# Nanobody variants against a Pseudoalteromonas DUF218 protein

The surface covered by this nanobody was a largely helical patch on a DUF218 domain-containing protein from Pseudoalteromonas. Aromatic and aliphatic side chains lay there among acidic residues and glutamines, and neighbouring loops added prolines and glycines. Every structure and outcome described here was computed, so statements about binding are predictions and not measurements.

Target sequence: MKENESHAIIVLGSPNYNDGRLSLIAKSRCDKAFQLYVQYPGSKVLCTGGFGEHFNTSRFAHGKLTKAYLIELGVPENAFLEIAQSRFTFEDATMSMPILTANNIKKATIVSSEFHIKRVEYVFSNLISNIELNYLAATTPLDKAELDVLCQHEAKAMIREKQNIASTKV

Starting nanobody: QVQLVESGGGMVQPGGSLRLSCAASGFTFPKDSFSWVRRAPGKGPEWVSTISASSSKINYADSVKGRFTISRDNAKNTLYLQMNSLKPEDTALYYCAAFHRYDPYPHWGQGTQVTVSS

Modelled complex:
């Protein structure tokens, strides 16, 4: 029962309402992360998401909002690592890496949405080494038209992400 | 001493219903979040449902939504799982688990067997 303390569940943030209410996307990611926590109790939990004009204009960091949601579900407060106050996917990876290293994490499972998970894999695998990475997608309860818009956005964002990562010359 | 004891399992035909109970002792029952978790033969634990400490949040796994209902009776220190429209895929050992705010490891019962077959 104590064997999962080197495993981190990373819950990637998504835009929230101006008043700080979590979206269906954010809630679905949290619900999937809790499902994983029940399977691997003792895991650490890292919530991502800070502030941003097109991301979170509420009074609390997005990662604090998702942390509160997970605590209500039953994740113990001492399971949480420092919040990575990222604004977008690239920063999810770059800000999480030092937190994971400082806490001796050997394995991380990144939780995002089905429409986003391919870009998450691309970004994290290119930016984080020396930690075993796994990926878990939450199904978002949106209708097909809304999901299609998100998927088209992801296709464009992936092209840009590939260019950005190639230009870092890493 | 903290103890969780499940009951109400048994054999049932597909489409049938069962109600599981979990008697909790040694808990300050309203302060704990409770989950049902199942383990099918040869598989790892699968989360089924959670009811939060405040009872303000109730969640289900996609595979059981609309068929299963979790509830709690704080006066009786008892957690319930109403299982309707049962399928052979629901065959498993069902555990209740209690999550406390400052304990990184849940408390588990010993489980109650549910078998769905014709």
């Amino acid at each position: 029962m104590k064997e999962n303390e080197s495993h981190a569940i990373i819950v990637l943030g998504s835009p929230n309402y101006n008043d700080g209410r979590l979206s269906l996307i954010a809630k679905s990611r949290c619900d999937k992360a809790f499902q994983l926590y029940v399977q691997y109790p003792g895991s650490k939990v890292l919530c991502t998401g800070g502030f941003g004009e097109h991301f979170n204009t509420s009074r609390f960091a997005h990662g604090k909002l998702t942390k509160a949601y997970l605590i209500e579900l039953g994740v113990p407060e001492n399971a949480f690592l420092e919040i990575a106050q990222s604004r977008f996917t690239f920063e999810d990876a770059t800000m999480s890496m030092p937190i994971l290293t400082a806490n001796n994490i050997k394995k991380a499972t990144i939780v995002s949405s089905e429409f986003h998970i391919k870009r998450v894999e691309y970004v994290f695998s290119n930016l984080i080494s020396n930690i075993e990475l796994n990926y878990l997608a939450a199904t978002t309860p949106l209708d097909k038209a809304e999901l299609d818009v998100l998927c088209q956005h992801e296709a464009k964002a992936m092209i840009r992400e590939k260019q950005n990562i190639a230009s870092t010359k890493v | 001493q903290v103890q969780l004891v499940e009951s109400g399992g048994g054999m049932v035909q597909p489409g049938g219903s069962l109600r599981l109970s979990c008697a909790a002792s040694g808990f300050t029952f309203p302060k704990d979040s409770f989950s049902w978790v199942r383990r099918a033969p040869g598989k790892g634990p699968e989360w089924v449902s959670t009811i939060s400490a405040s009872s303000s949040k109730i969640n289900y796994a996609d595979s059981v939504k609309g068929r299963f209902t979790i509830s709690r009776d704080n006066a009786k220190n008892t957690l319930y799982l109403q299982m309707n429209s049962l399928k052979p895929e629901d065959t498993a050992l069902y555990y209740c688990a209690a999550f406390h705010r400052y304990d990184p490891y849940p408390h588990w019962g010993q489980g109650t067997q549910v078998t769905v077959s014709s």

Residues are numbered sequentially along each chain, not by an antibody scheme. Each trial edited the reference, meaning the best design up to that point, and was compared with it. The first reference was the starting nanobody, which could not be placed reliably on the target.

## Trial 1: T50I

T50I, in the binder's CDR2, scored below the reference. Isoleucine kept threonine's branching but gave up the hydroxyl for more hydrocarbon bulk. Neither design had a dependable position on the target, so contacts could not explain the drop.

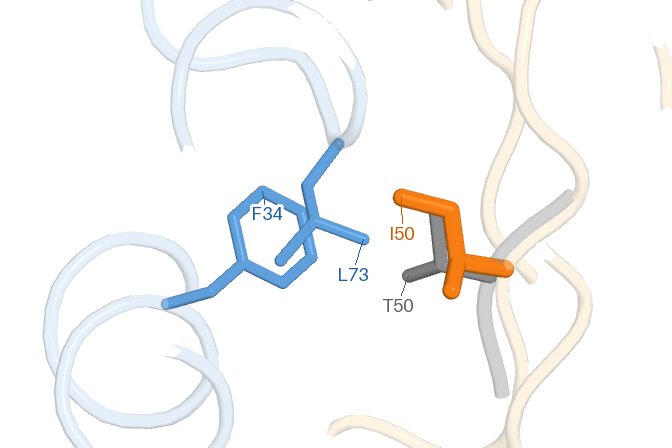
T50I with target F34 and L73, showing the old side chain in gray, the new one in orange and the target's residues in blue. Only one of the repeated predictions is pictured each time, with dashes for its possible hydrogen bonds; only those that persist from model to model count as bonds in the text.

## Trial 2: Y105F

Removing a hydroxyl from CDR3 with Y105F gave a design that scored below the reference. The aromatic ring remained, although the side chain could no longer form hydrogen bonds. With both placements uncertain, no particular lost interaction could be blamed.

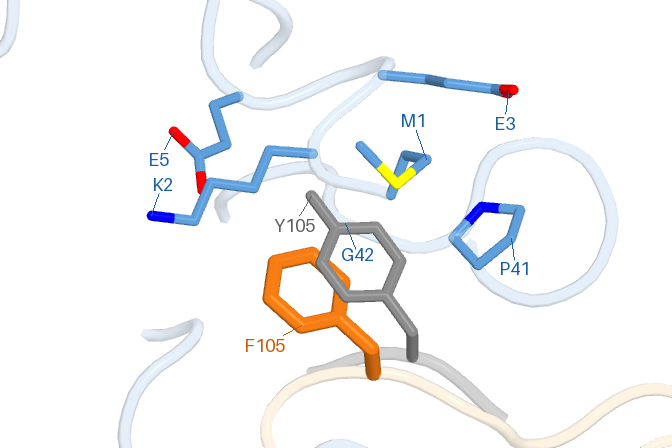
Y105F beside target residues including K2, E5, P41 and G42.

## Trial 3: F99L

With F99L in CDR3, the nanobody scored below the reference. Leucine is hydrophobic like phenylalanine but is smaller and lacks its flat face. Whether that mattered at the interface was unclear, because the binding mode remained unresolved.

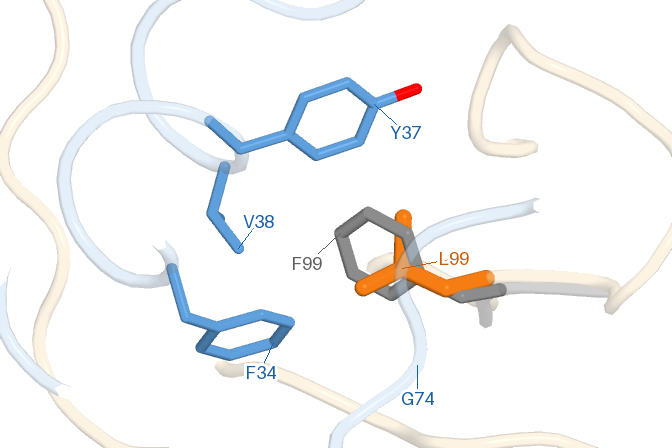
F99L with target F34, Y37, V38 and G74.

## Trial 4: P106V

The CDR3 edit P106V scored below the reference. Proline's ring restricts the backbone, and valine may have loosened the loop, but neither design docked reliably enough to show a change in contacts.

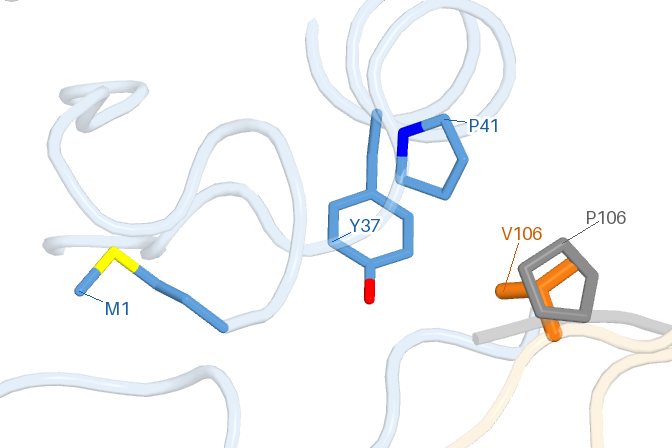
P106V near target M1, Y37 and P41.

## Trial 5: S52N

S52N, in CDR2, scored above the reference and was carried forward. The nanobody now took up a credible position, with its N52 just grazing target E72 and L73. Asparagine reaches farther than serine and offers an amide that could suit an acidic neighbour, although such light contact explained the gain only in part.

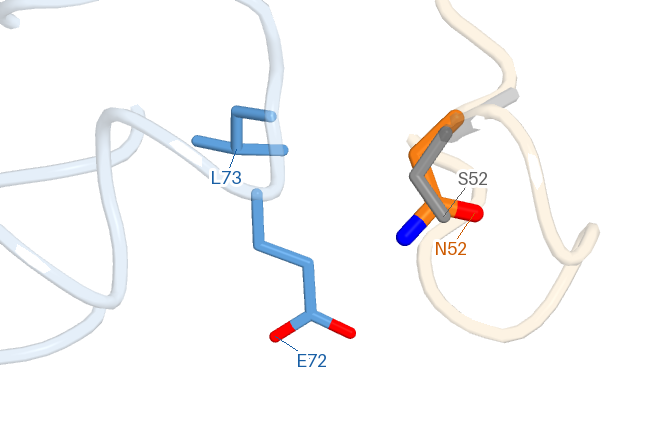
S52N alongside target E72 and L73.

## Trial 6: Y102A

Cutting back a CDR3 side chain with Y102A left the design scoring far below the reference. The tyrosine had only brushed target E77, yet without it the nanobody's placement became uncertain again. That marginal contact did not account for so large a loss, and the ring may instead have helped shape the loop.

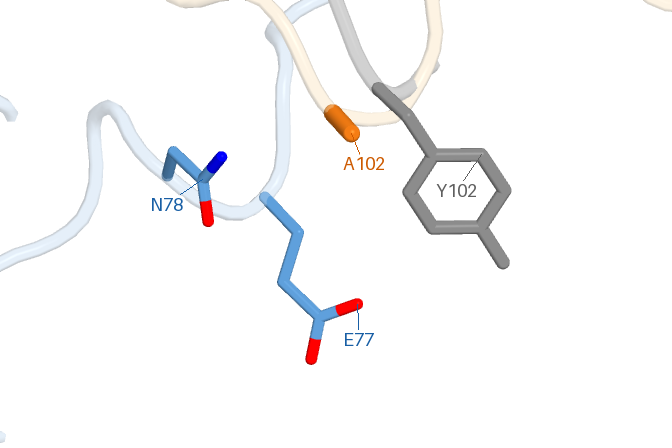
Y102A with target E77 and N78.

## Trial 7: Y105S

The Y105S variant, altered in CDR3, scored below the reference. Binder Y105 had formed a hydrogen bond to target E5 and rested against target G42, whereas serine held no lasting contact. Serine also carries a hydroxyl, but on a side chain apparently too short to span the same gap.

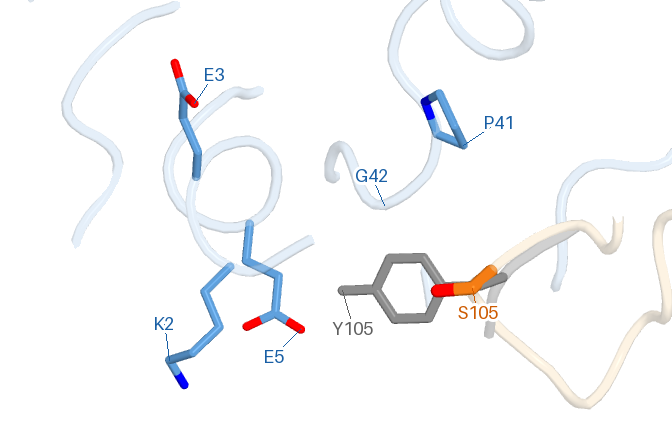
Y105S near target K2, E3, E5, P41 and G42.

## Trial 8: T50R

T50R put arginine into CDR2 and scored far below the reference. The threonine had sat against target F34, and after the edit no trustworthy arrangement of the complex remained. A long, charged side chain was probably hard to accommodate there. Together with T50I, this suggested a position with little room for anything larger than threonine.

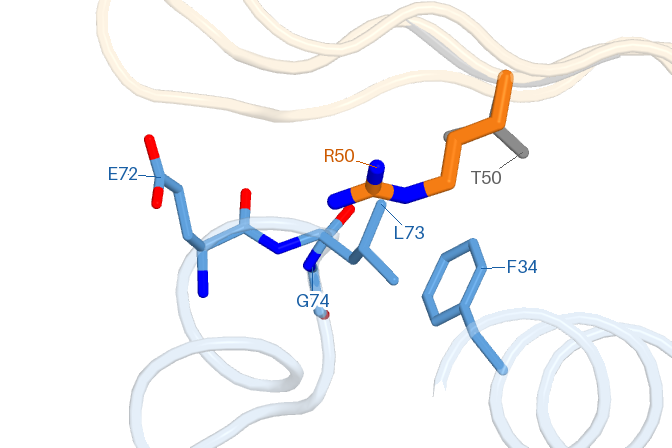
T50R laid onto the earlier design's pose, with target F34, E72, L73 and G74.

## Trial 9: K57I

Exchanging a CDR2 lysine for isoleucine, K57I, scored above the reference, and the edit joined S52N. Binder K57 had lain against target Y69, E72 and L73 and formed a salt bridge with E72. Isoleucine gave up the bridge but kept the same neighbours. Elsewhere, binder F99 gained contact with target F34, and the backbone of binder P104 formed a hydrogen bond to target Y37.

The likely reading was that nonpolar fit against the tyrosine and leucine outweighed the charge pair. Exposed salt bridges often contribute little, since both partners are already well solvated by water.

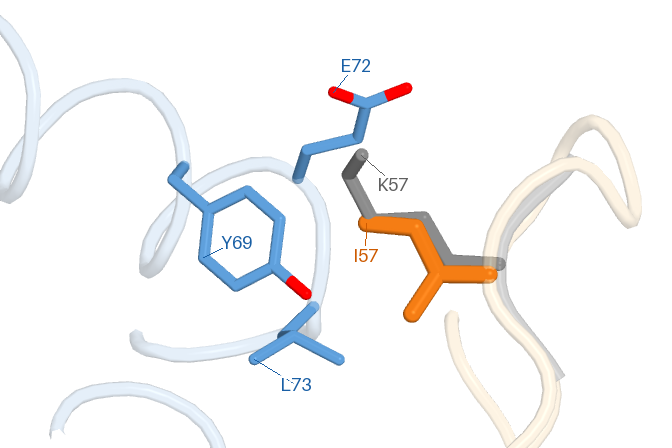
K57I with target Y69, E72 and L73.

## Trial 10: P106G

With glycine in CDR3, P106G scored far below the reference. The proline had leaned on target P41, while glycine made no persistent contact. Other binder residues shifted as well: the S33 hydrogen bond moved from the backbone of target L73 to that of E72, F99 left target F34 and G74 for P76, and framework V37 met target V38. Such scattered changes suggested that a more flexible CDR3 had altered how the whole nanobody sat.

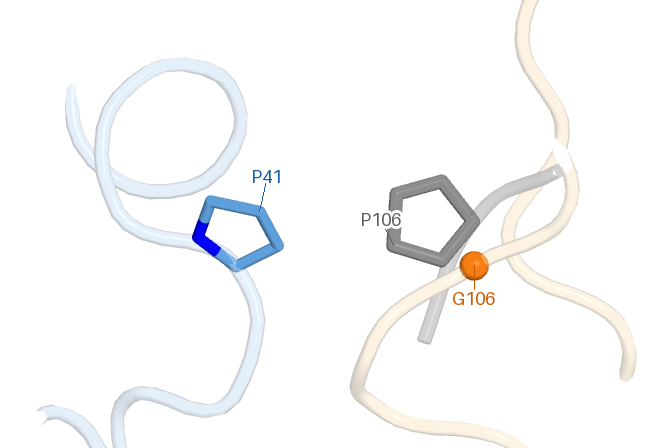
P106G beside target P41.

## Trial 11: N59L

N59L, in CDR2, scored above the reference and was kept with S52N/K57I. Asparagine had hydrogen-bonded to target D31. Leucine instead lay against both D31 and target L73, while binder F99 lost its contact with target F34. As at binder position 57, a polar interaction was traded for hydrophobic contact, and the benefit plausibly came from covering target L73 more fully.

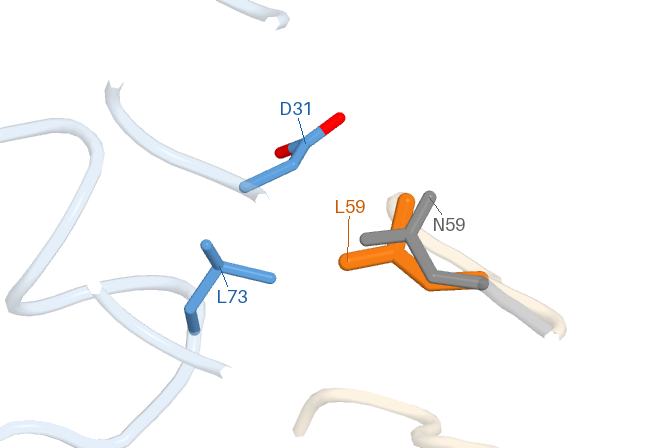
N59L with target D31 and L73.

## Trial 12: I57V

Shortened by one carbon in CDR2, the I57V variant scored below the reference. Valine still met target L73 but no longer reached Y69 or E72, and binder Y102 lost contact with target E77. Hydrophobic character alone therefore seemed insufficient here, as the side chain also needed the length to span the patch.

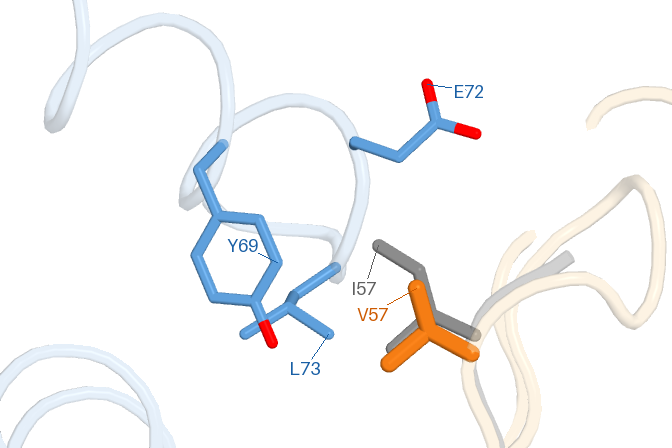
I57V near target Y69, E72 and L73.

## Trial 13: S33N

The CDR1 edit S33N scored below the reference. Serine had donated a hydrogen bond to the backbone of target L73. Asparagine bonded to the backbones of both E72 and L73 and pressed against target L73 and G74. The added contacts did not explain the decline, though the larger amide may have crowded a spot that serine already fitted.

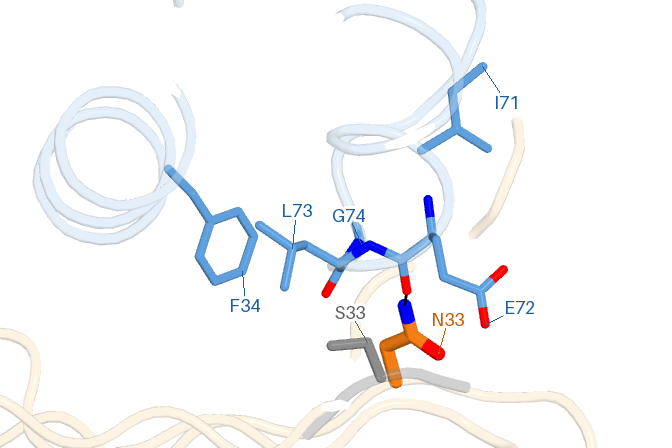
S33N with target F34, I71, E72, L73 and G74.

## Trial 14: Y105T

Y105T, in CDR3, scored about level with the reference and was not adopted. The tyrosine had touched target K2, P41 and G42 and hydrogen-bonded to E5. Threonine kept none of this, and the bond from the binder's P104 backbone to target Y37 also disappeared. These interactions appeared dispensable in this background.

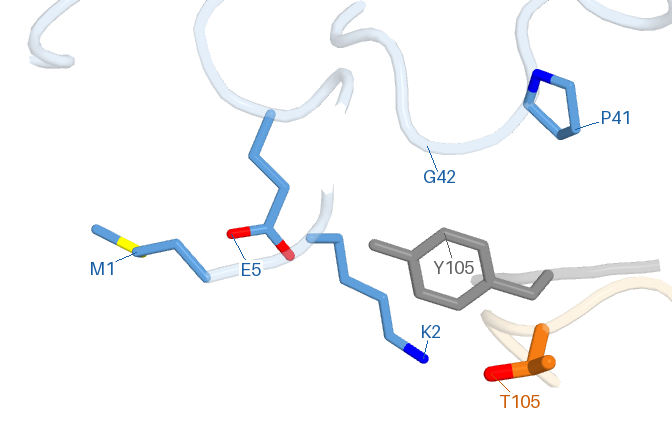
Y105T alongside target M1, K2, E5, P41 and G42.

## Trial 15: S35G

Deleting a CDR1 side chain with S35G produced a variant that scored below the reference. Serine's faint contact with target F34 and V38 vanished. Binder F99 exchanged target Y37 for F34, binder Y102 parted from target E77, and binder S33 gained a hydrogen bond to the target's E72 backbone. The serine may have mattered mainly by keeping its neighbours in position.

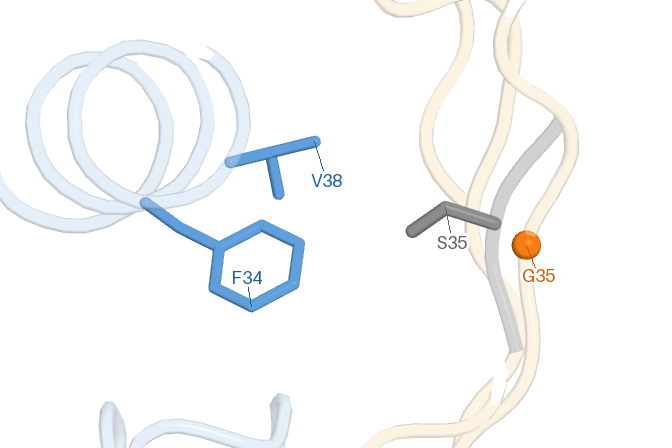
S35G with target F34 and V38.

## Trial 16: Y105R

With arginine in CDR3, Y105R scored roughly the same as the reference, so tyrosine stayed. Arginine found no stable partner, not even the acidic target E5 to which tyrosine had bonded. Contacts with target K2, P41 and G42 were lost, as was the bond between the binder's P104 backbone and target Y37. The contacts did not reveal why arginine and threonine were tolerated when serine and phenylalanine, tried in earlier references, were not.

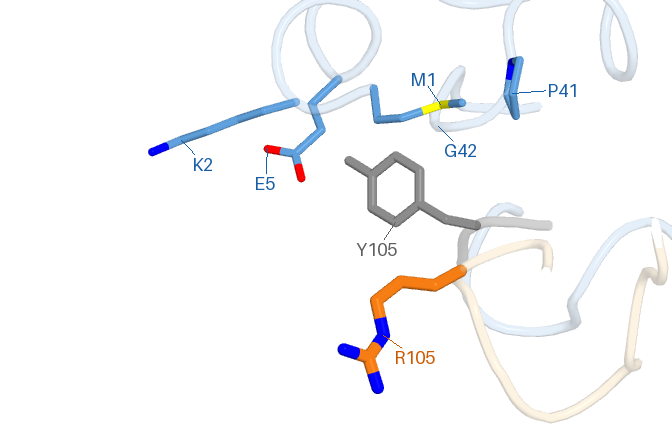
Y105R near target M1, K2, E5, P41 and G42.

## Trial 17: D103E

D103E lengthened an acidic CDR3 side chain and scored above the reference, so it was retained. Aspartate and glutamate both only skimmed target P76, and no other contact changed. The interface offered no explanation for the gain.

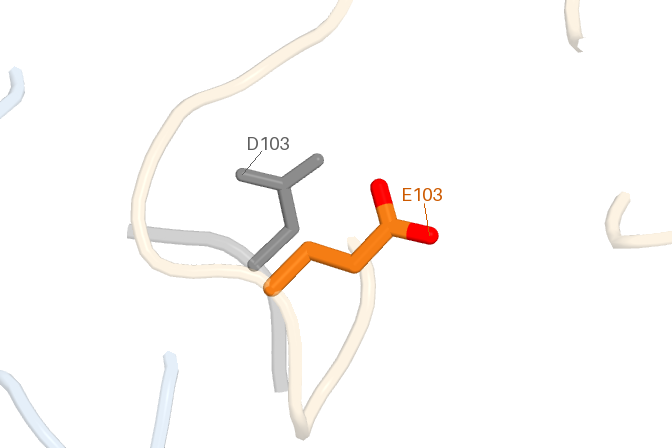
D103E, with no target residue close enough to be drawn.

## Trial 18: P106W

The CDR3 variant P106W scored far below the reference. Tryptophan preserved the contact with target P41 and added both contact and a hydrogen bond with target Y37. However, binder F99 left target V38 and G74 for P76, binder R101 lost target I71, and binder S33 gained a bond to the target's E72 backbone. Since valine, glycine and tryptophan all fell short, proline's backbone constraint was probably what this position needed.

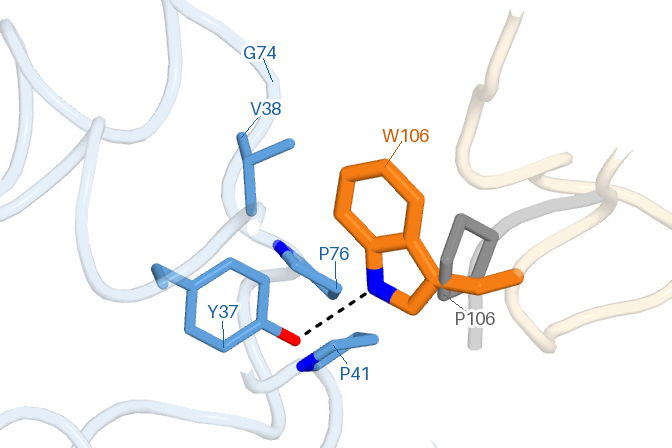
P106W with target Y37, V38, P41, G74 and P76.

## S52N/K57I/N59L/D103E

The best design overall carried S52N/K57I/N59L/D103E. It scored far above the starting nanobody, and its interface was predicted with confidence.

Final nanobody: QVQLVESGGGMVQPGGSLRLSCAASGFTFPKDSFSWVRRAPGKGPEWVSTINASSSIILYADSVKGRFTISRDNAKNTLYLQMNSLKPEDTALYYCAAFHRYEPYPHWGQGTQVTVSS

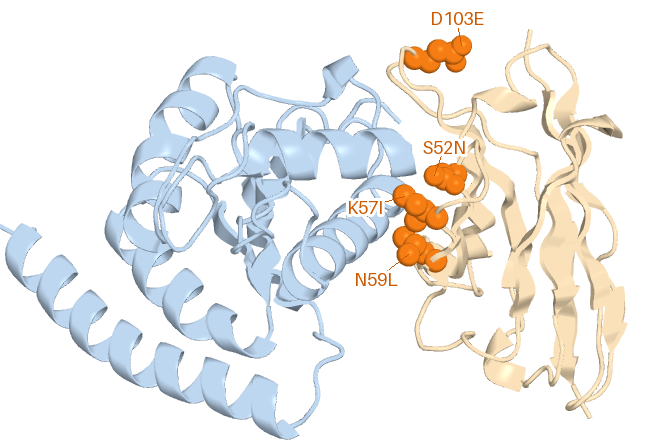
The whole final complex, with the target in pale blue, the binder in pale orange and the side chains that differ from the start as orange spheres.

## What this target wants from a binder

The predictions favored hydrophobic cover for target L73 and its surroundings. Binder I57 spanned target Y69, E72 and L73, and binder L59 bridged target D31 and L73. Compact polar residues suited the positions nearby: in the final model, binder N52 hydrogen-bonded to target E72, binder S33 bonded to the target's L73 backbone, and binder T50 rested on target F34.

In CDR3, the predictions favored an aromatic F99, which lay against target Y37, V38 and G74, a tyrosine at 102 beside target E77, and a rigid P106 on target P41. Glutamate was preferred at binder position 103 for unclear reasons, while position 105 tolerated some replacements. Binder R101 formed a salt bridge with target E77, and framework P45 and W47 covered the area around target Q39, but no edit tested their importance.

The changes to avoid, by these predictions, were added bulk at binder positions 33 and 50, smaller side chains at 35, 57, 99 and 102, and replacement of P106. Extra hydrogen bonds were a poor guide, since S33N and P106W gained them and still scored below their references.